The surface our binder covers is a largely nonpolar stretch of helices and loops, edged with charged residues. It belongs to our target, a Rap1a immunity protein domain-containing protein from Owenweeksia hongkongensis.

Here is the target sequence: MKKTIGVLMLVLIAFTGYSQDFEALPDMGFETKEDYKNHEAEVQECANYILNQNVVDNELNRLTCTAFMMDWMEGTPDYTFSIGSEFMDYCKGQIALQNVYMASLVKVALDGEPGADPQQISDNAREIFLDYCADENNKVKKNRAIKKALKAREEANNAE

And here is the starting minibinder, 63 residues long: MKIIEAVLSIIEEFEKRLSEEEKEELLEEAEKLAEEAEDEGKQERVARLIEKVFPSIYKFMKQ

Predicted complex (target, then binder):
């Protein structure tokens, strides 16, 4: 098999079988207290999907994932989320960036333990969000707040 | 168009919390979503998702 054809076939297979069917997520509800715990695997997949997509492509899938994640965030008994004023500064009405920020919060929460400090979750999520924005493959249109935060982080690291 | 109408409704509801630049960015994003949603059924589903997601975000920010 030619190298170019092989790479295309792998990408197609990964894309079609890479994750669960996101079209089914709106039908998965959070009707009982146990649903929040039982759906955490799917919530985690949504967050990872968003963080591994660029902000230009697959907008419907990313939005579907965001809706599912936010339903979970609003009702989960195991985690509390704090969204600081920097959210508005970074995301400034960009739906795709709002999705990424929410995915960053979810990723930190589910990578950690139940009952984690909401401020610590928020601080760590900001770093994941900024890493996402700094990666040119993600095609983020960086606004002034994002550029300022990245420069400040870089300067702090260099002063160490 | 359903997607554009959903975004305009959000802009009107949160007008005092959005700058003119942010309103323009929201409309630009709505046009991209409308392009991706090729048919009336997809456009309706996307509009409902937008109407669900944006108010939820601002509820979190109130805390």
């Amino acid at each position: 098999m030619k190298k170019t054809i092989g790479v295309l076939m792998l990408v197609l297979i990964a894309f079609t079988g890479y994750s669960q069917d996101f079209e089914a997520l709106p039908d998965m509800g959070f009707e009982t207290k146990e649903d929040y715990k039982n759906h955490e695997a799917e919530v985690q997949e949504c967050a990872n999907y968003i963080l591994n997509q660029n902000v230009v492509d697959n907008e419907l899938n990313r939005l579907t994932c965001t809706a599912f994640m936010m339903d979970w965030m609003e009702g989960t008994p195991d985690y509390t989320f704090s969204i600081g004023s920097e959210f508005m500064d970074y995301c400034k009405g960009q739906i795709a960036l709002q999705n990424v920020y929410m995915a960053s919060l979810v990723k930190v929460a589910l990578d950690g333990e139940p009952g984690a400090d909401p401020q610590q979750i928020s601080d760590n999520a900001r770093e994941i969000f900024l890493d996402y924005c700094a990666d040119e493959n993600n095609k983020v249109k960086k606004n002034r707040a994002i550029k300022k935060a990245l420069k400040a982080r870089e300067e702090a690291n260099n002063a160490e | 168009m359903k997607i554009i109408e959903a975004v305009l409704s959000i802009i009107e509801e949160f007008e005092k919390r959005l700058s003119e630049e942010e309103k323009e960015e929201l409309l630009e994003e709505a046009e991209k979503l409308a392009e991706e949603a090729e048919d009336e059924g997809k456009q309706e589903r996307v509009a409902r998702l937008i109407e669900k997601v944006f108010p939820s975000i601002y509820k979190f920010m109130k805390q």

Every structure and every change in binding here is a computer's prediction, with no experimental observation behind it. Each design mutates the best binder so far, which we call the template, and replaces it only by doing better.

We begin on the binder's third helix. Should L49→R be made, recognition of the target is predicted to deteriorate. The leucine rests against target L63, whereas the arginine variant cannot be placed with confidence. A charged group presumably suits this greasy spot poorly.

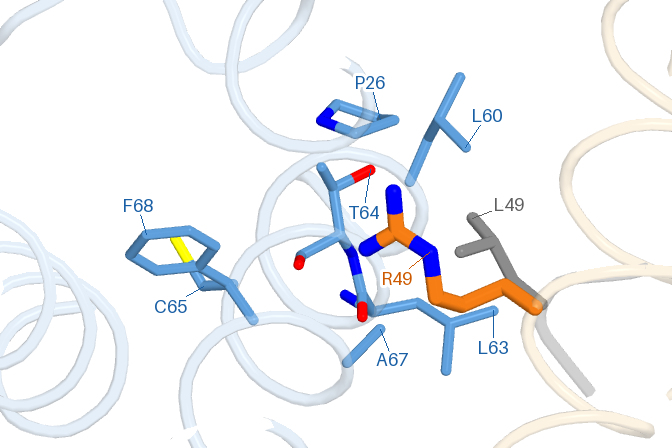
L49→R laid onto the template's pose, with the old side chain gray, the new one orange and target residues, including L60, L63 and A67, blue. Each close-up shows one of several predicted models, with close polar atoms joined by dashes; the description keeps to bonds found in a majority of the models.

Probably, L26→N leaves the binder holding the target less tightly in the model. L26, on the second helix, lies against target G93, and with asparagine no reliable complex emerges. Glycine leaves its backbone exposed, and leucine may cover it better than a polar amide does.

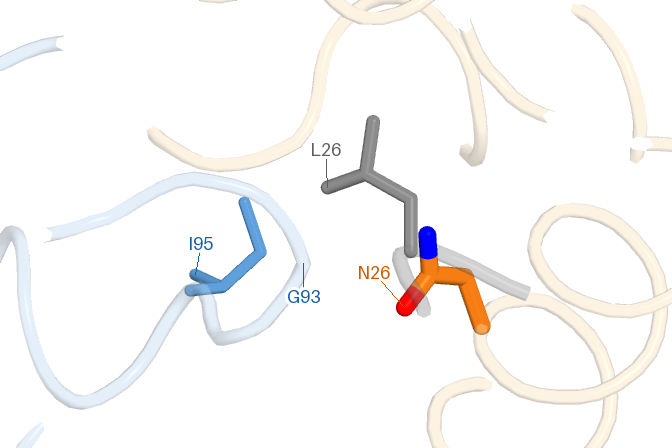
L26→N beside target G93 and I95.

The L49→F variant, modelled with the target, is seemingly a weaker binder. Leucine's contact with target L63 gives way to an uncertain docking. Phenylalanine is nonpolar too, so greasiness alone appears insufficient, and the rigid ring may be the wrong shape.

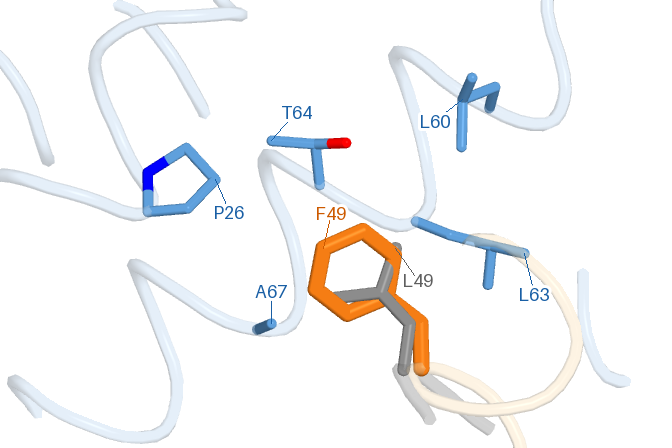
L49→F among target L60, L63, T64 and A67.

Now I57→E on the binder: predicted binding is down against the template. This third-helix isoleucine sits among target M70, F87, Q98 and M102. The glutamate variant has no dependable pose, but burying a charge in that mostly hydrophobic pocket would likely be costly.

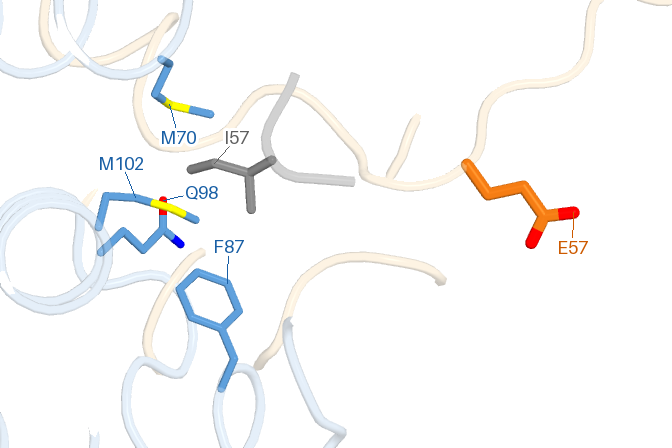
I57→E laid onto the template's pose, with target M70, F87, Q98 and M102.

Should we make L49→M, recognition is expected to continue essentially unaltered. Methionine keeps the contact with target L63 and also reaches T64 and A67, to no evident benefit. A flexible, nonpolar chain seems to fit where arginine and phenylalanine do not. The template keeps leucine.

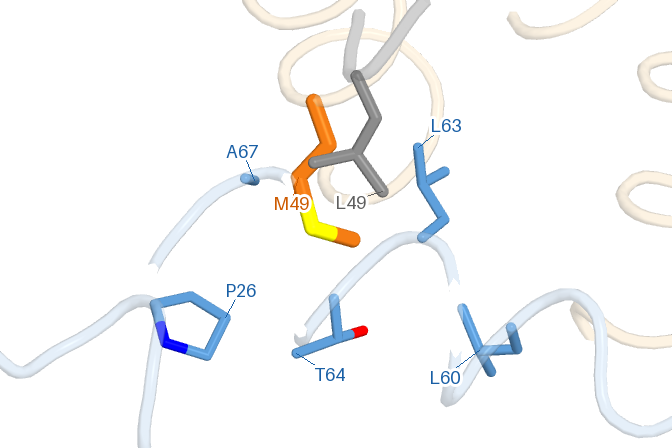
L49→M with target L63, T64 and A67.

I57→F probably leaves the binder gripping more tightly, by the model's estimate. The ring keeps target F87, Q98 and M102 as neighbours and trades M70 for M88, perhaps filling the pocket more fully. Elsewhere, binder E28 gains a salt bridge to target K141 and binder E29 no longer sits close to the like charge of target E59, though binder S56 loses its hydrogen bond to target E74. This becomes the template.

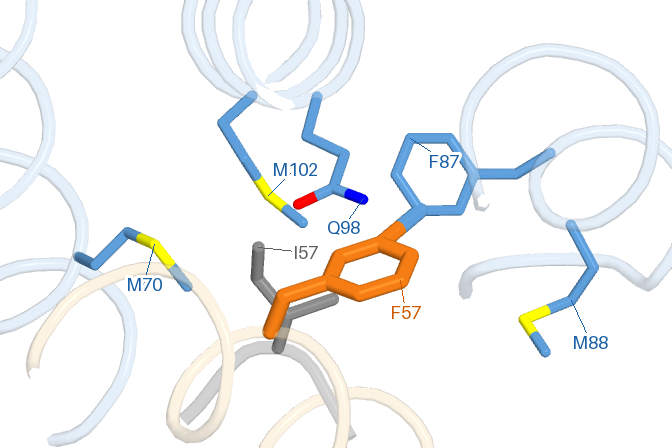
I57→F among target M70, F87, M88, Q98 and M102.

Modelled in the complex, the F57→V variant appears to be a weaker binder. The ring that meets target F87, M88, Q98 and M102 is gone, and no convincing arrangement results. Valine is hydrophobic, but plausibly too short to span the pocket.

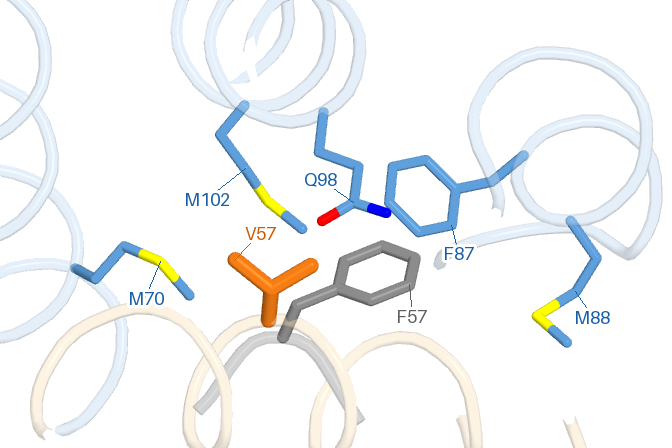
F57→V with target F87, M88, Q98 and M102.

Next, E36→P + F57→K: computed binding is far down against the template. Binder E36 starts near the like charge of target E59, and F57 in its pocket; afterwards, neither position can be located reliably. Proline may disrupt the second helix, and lysine would bring charge into the pocket, but we cannot divide the blame.

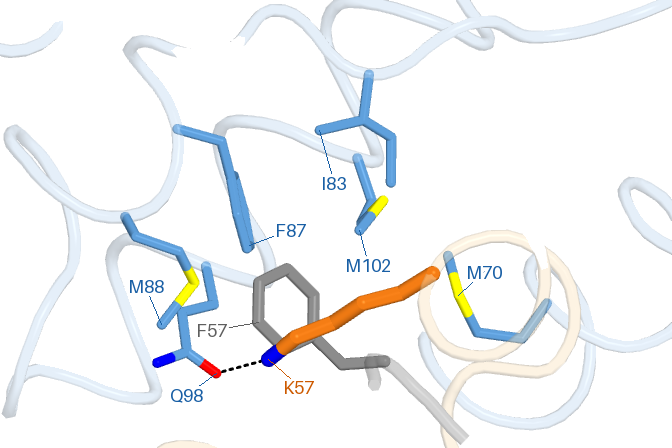
F57→K with target M70, F87, M88 and M102.

Should E25→D + F60→Q be made, predicted recognition deteriorates sharply. In the template, E25 only grazes the target around G93 and Q94, while F60 nestles against target M73, E74, F81 and I83. The variant's placement is unresolved. Losing the ring's nonpolar packing is a plausible cause, although the shorter acid may contribute.

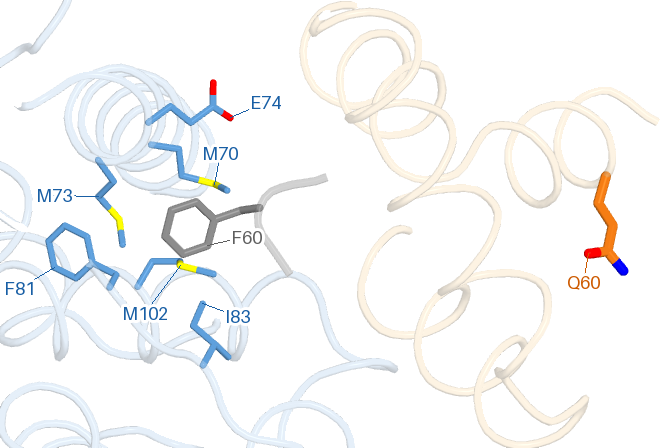
F60→Q laid onto the template's pose, with target M73, E74, F81 and I83.

Probably, E29→I leaves the modelled binder attached much more tightly. The glutamate, on the second helix, touches target Q94 and I95 and hydrogen-bonds to the backbone of I95 and A96. Isoleucine instead leans on target E59. Meanwhile binder E21 gains a salt bridge to target K141, binder E22 gains a hydrogen bond to the backbone of target G93, and contacts with target K92 fall away. Removing an acid from this acidic helix may let it settle more favorably. We carry I29 forward.

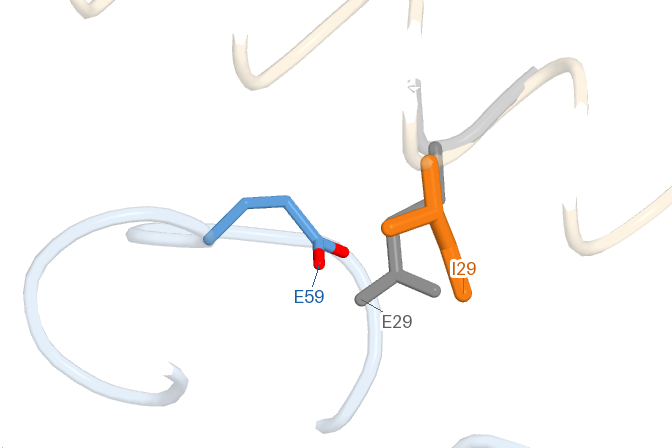
E29→I beside target E59, with the old binder laid onto the new pose.

The F60→L variant, modelled on the target, seems no different as a binder. Phenylalanine here touches target M70, E74, I83 and M102, while leucine retains only I83. The ring's extra reach appears dispensable, but with no gain, F60 stays.

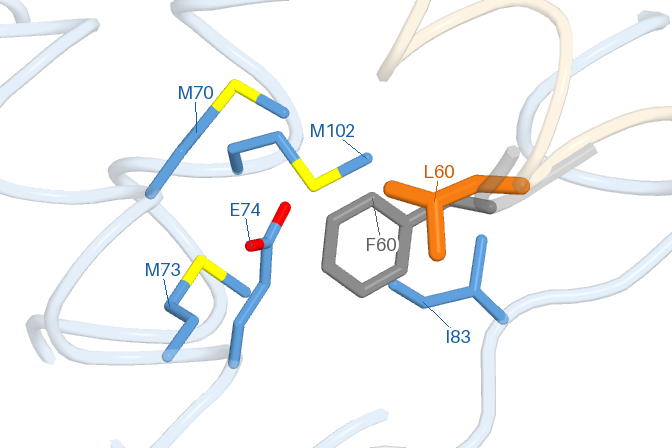
F60→L with target M70, E74, I83 and M102.

F54→Y + Y58→M on the third helix: predicted binding is up against the template. Position 54 rests on target I95 before and after, and position 58 goes from brushing target Q98 to having no lasting contact. Binder F60 also exchanges target E74 for F87. These contacts do not clearly explain the gain, and neither mutation can claim it alone. Both enter the template.

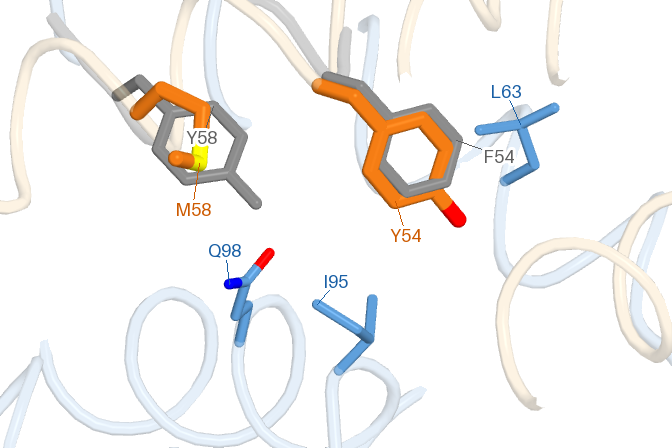
F54→Y + Y58→M with target L63, I95 and Q98.

Should I4→L be made, we expect recognition to carry on much as before. Neither side chain, over on the first helix, keeps any hold on the target, so this conservative swap presumably goes unnoticed at the interface. I4 remains.

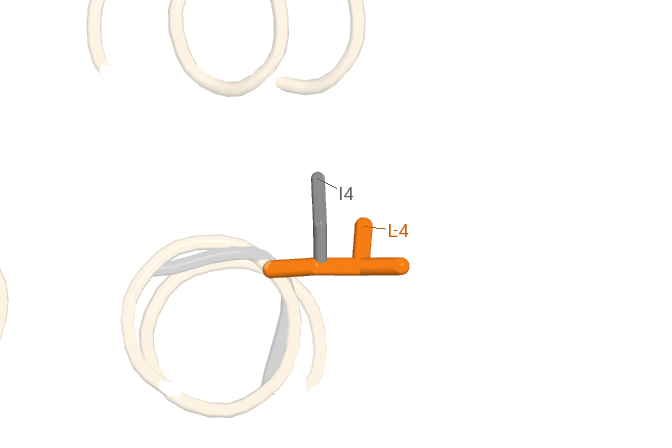
I4→L, with no target residue near enough to draw.

E22→M + V46→I probably loosens the binder's hold, according to the prediction. Methionine still lies against target G93 and I95, but cannot make glutamate's hydrogen bond to the G93 backbone. Isoleucine presses on target L60, which valine only skims, and the salt bridge from binder K42 to target E23 disappears. The lost polar contacts may outweigh the added packing, though either mutation could be responsible.

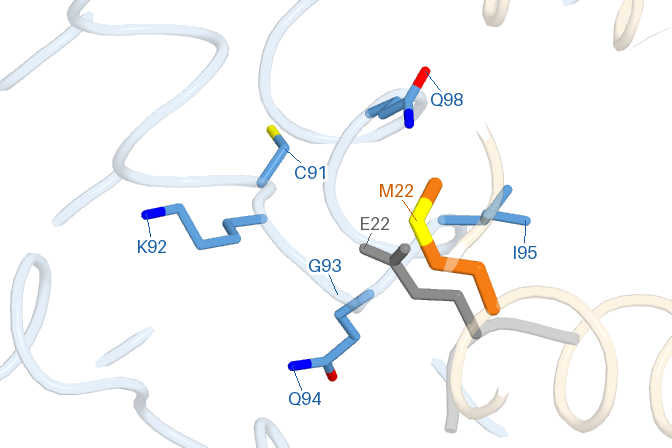
E22→M beside target K92, G93, Q94 and I95.

The V46→A + F60→L variant is, as modelled, apparently about as good a binder as the template. Alanine, like valine, hardly reaches target L60 and L63. Leucine gives up target M70 but keeps I83, F87 and M102, which may be packing enough. Neither mutation is kept.

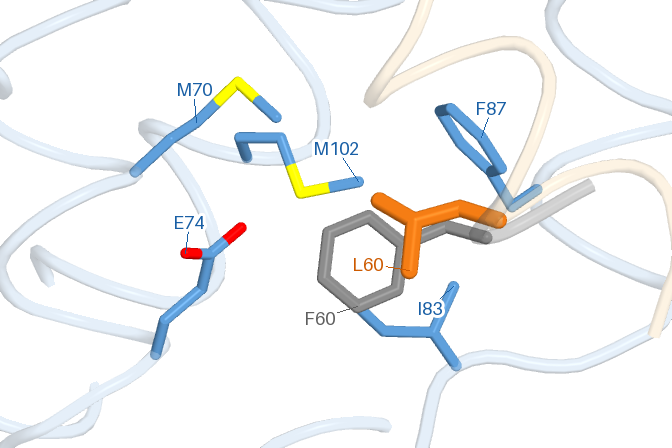
F60→L among target M70, I83, F87 and M102.

Then F60→L alone on this template: computed binding is flat. Leucine again holds target I83, F87 and M102 without M70, and binder F57 picks up target F87. This suggests that the previous pair is not hiding a gain cancelled by a loss. The template is unchanged.

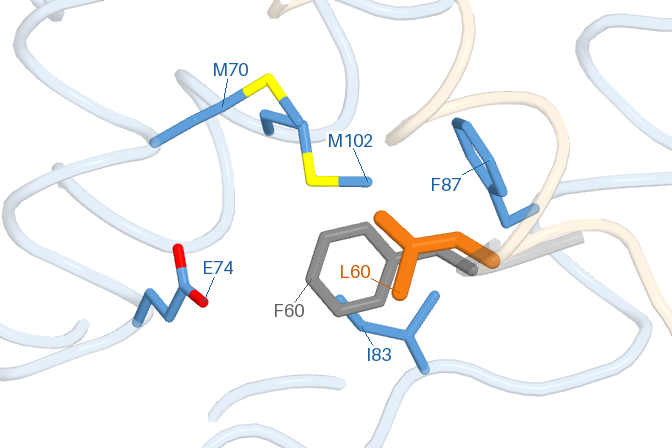
F60→L with target M70, E74, I83, F87 and M102.

Should L18→Q be made, recognition is predicted to worsen. This loop leucine makes only glancing contact with target I95, and glutamine makes none that persists. Elsewhere some packing is gained, while binder F60 loses target M70. The contacts offer little explanation; perhaps leucine helps support the binder's own fold.

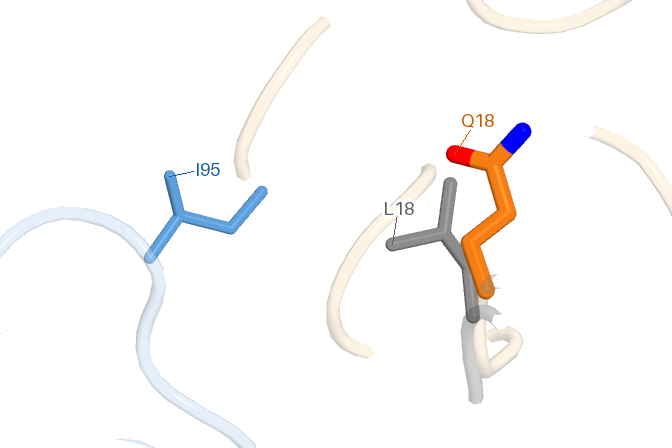
L18→Q near target I95.

Our best design therefore carries E29→I + F54→Y + I57→F + Y58→M. It is predicted to bind far better than the start, with a confidently modelled interface.

Here is its sequence: MKIIEAVLSIIEEFEKRLSEEEKEELLEIAEKLAEEAEDEGKQERVARLIEKVYPSFMKFMKQ

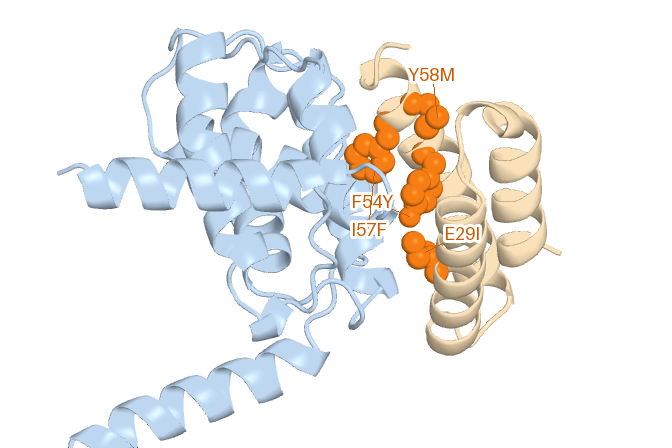
The whole final complex, with the target pale blue, the binder pale orange and the side chains that differ from the start as orange spheres.

So what does this target want? On the binder's third helix, the predictions favor phenylalanine at 57, in the pocket by target M70, Q98 and M102, and leucine or methionine at 49, against target L63. At 60, by target I83 and F87, phenylalanine and leucine serve about equally. Tyrosine at 54 and methionine at 58 are favored as a pair.

On the second helix, they favor leucine at 26 and isoleucine over glutamate at 29, beside target E59. Polar contacts complete the modelled interface: binder E22, E25, K32 and E36 hydrogen-bond to the target's backbone, and binder E21, K42 and K52 form salt bridges with target K141, E23 and D71, respectively, though none is tested alone.

The predictions argue against a charge or a small side chain at binder position 57, arginine or phenylalanine at 49, and polar amides at 18 and 26. Proline at 36, glutamine at 60 and methionine at 22 are suspect too, though each appears only alongside another mutation.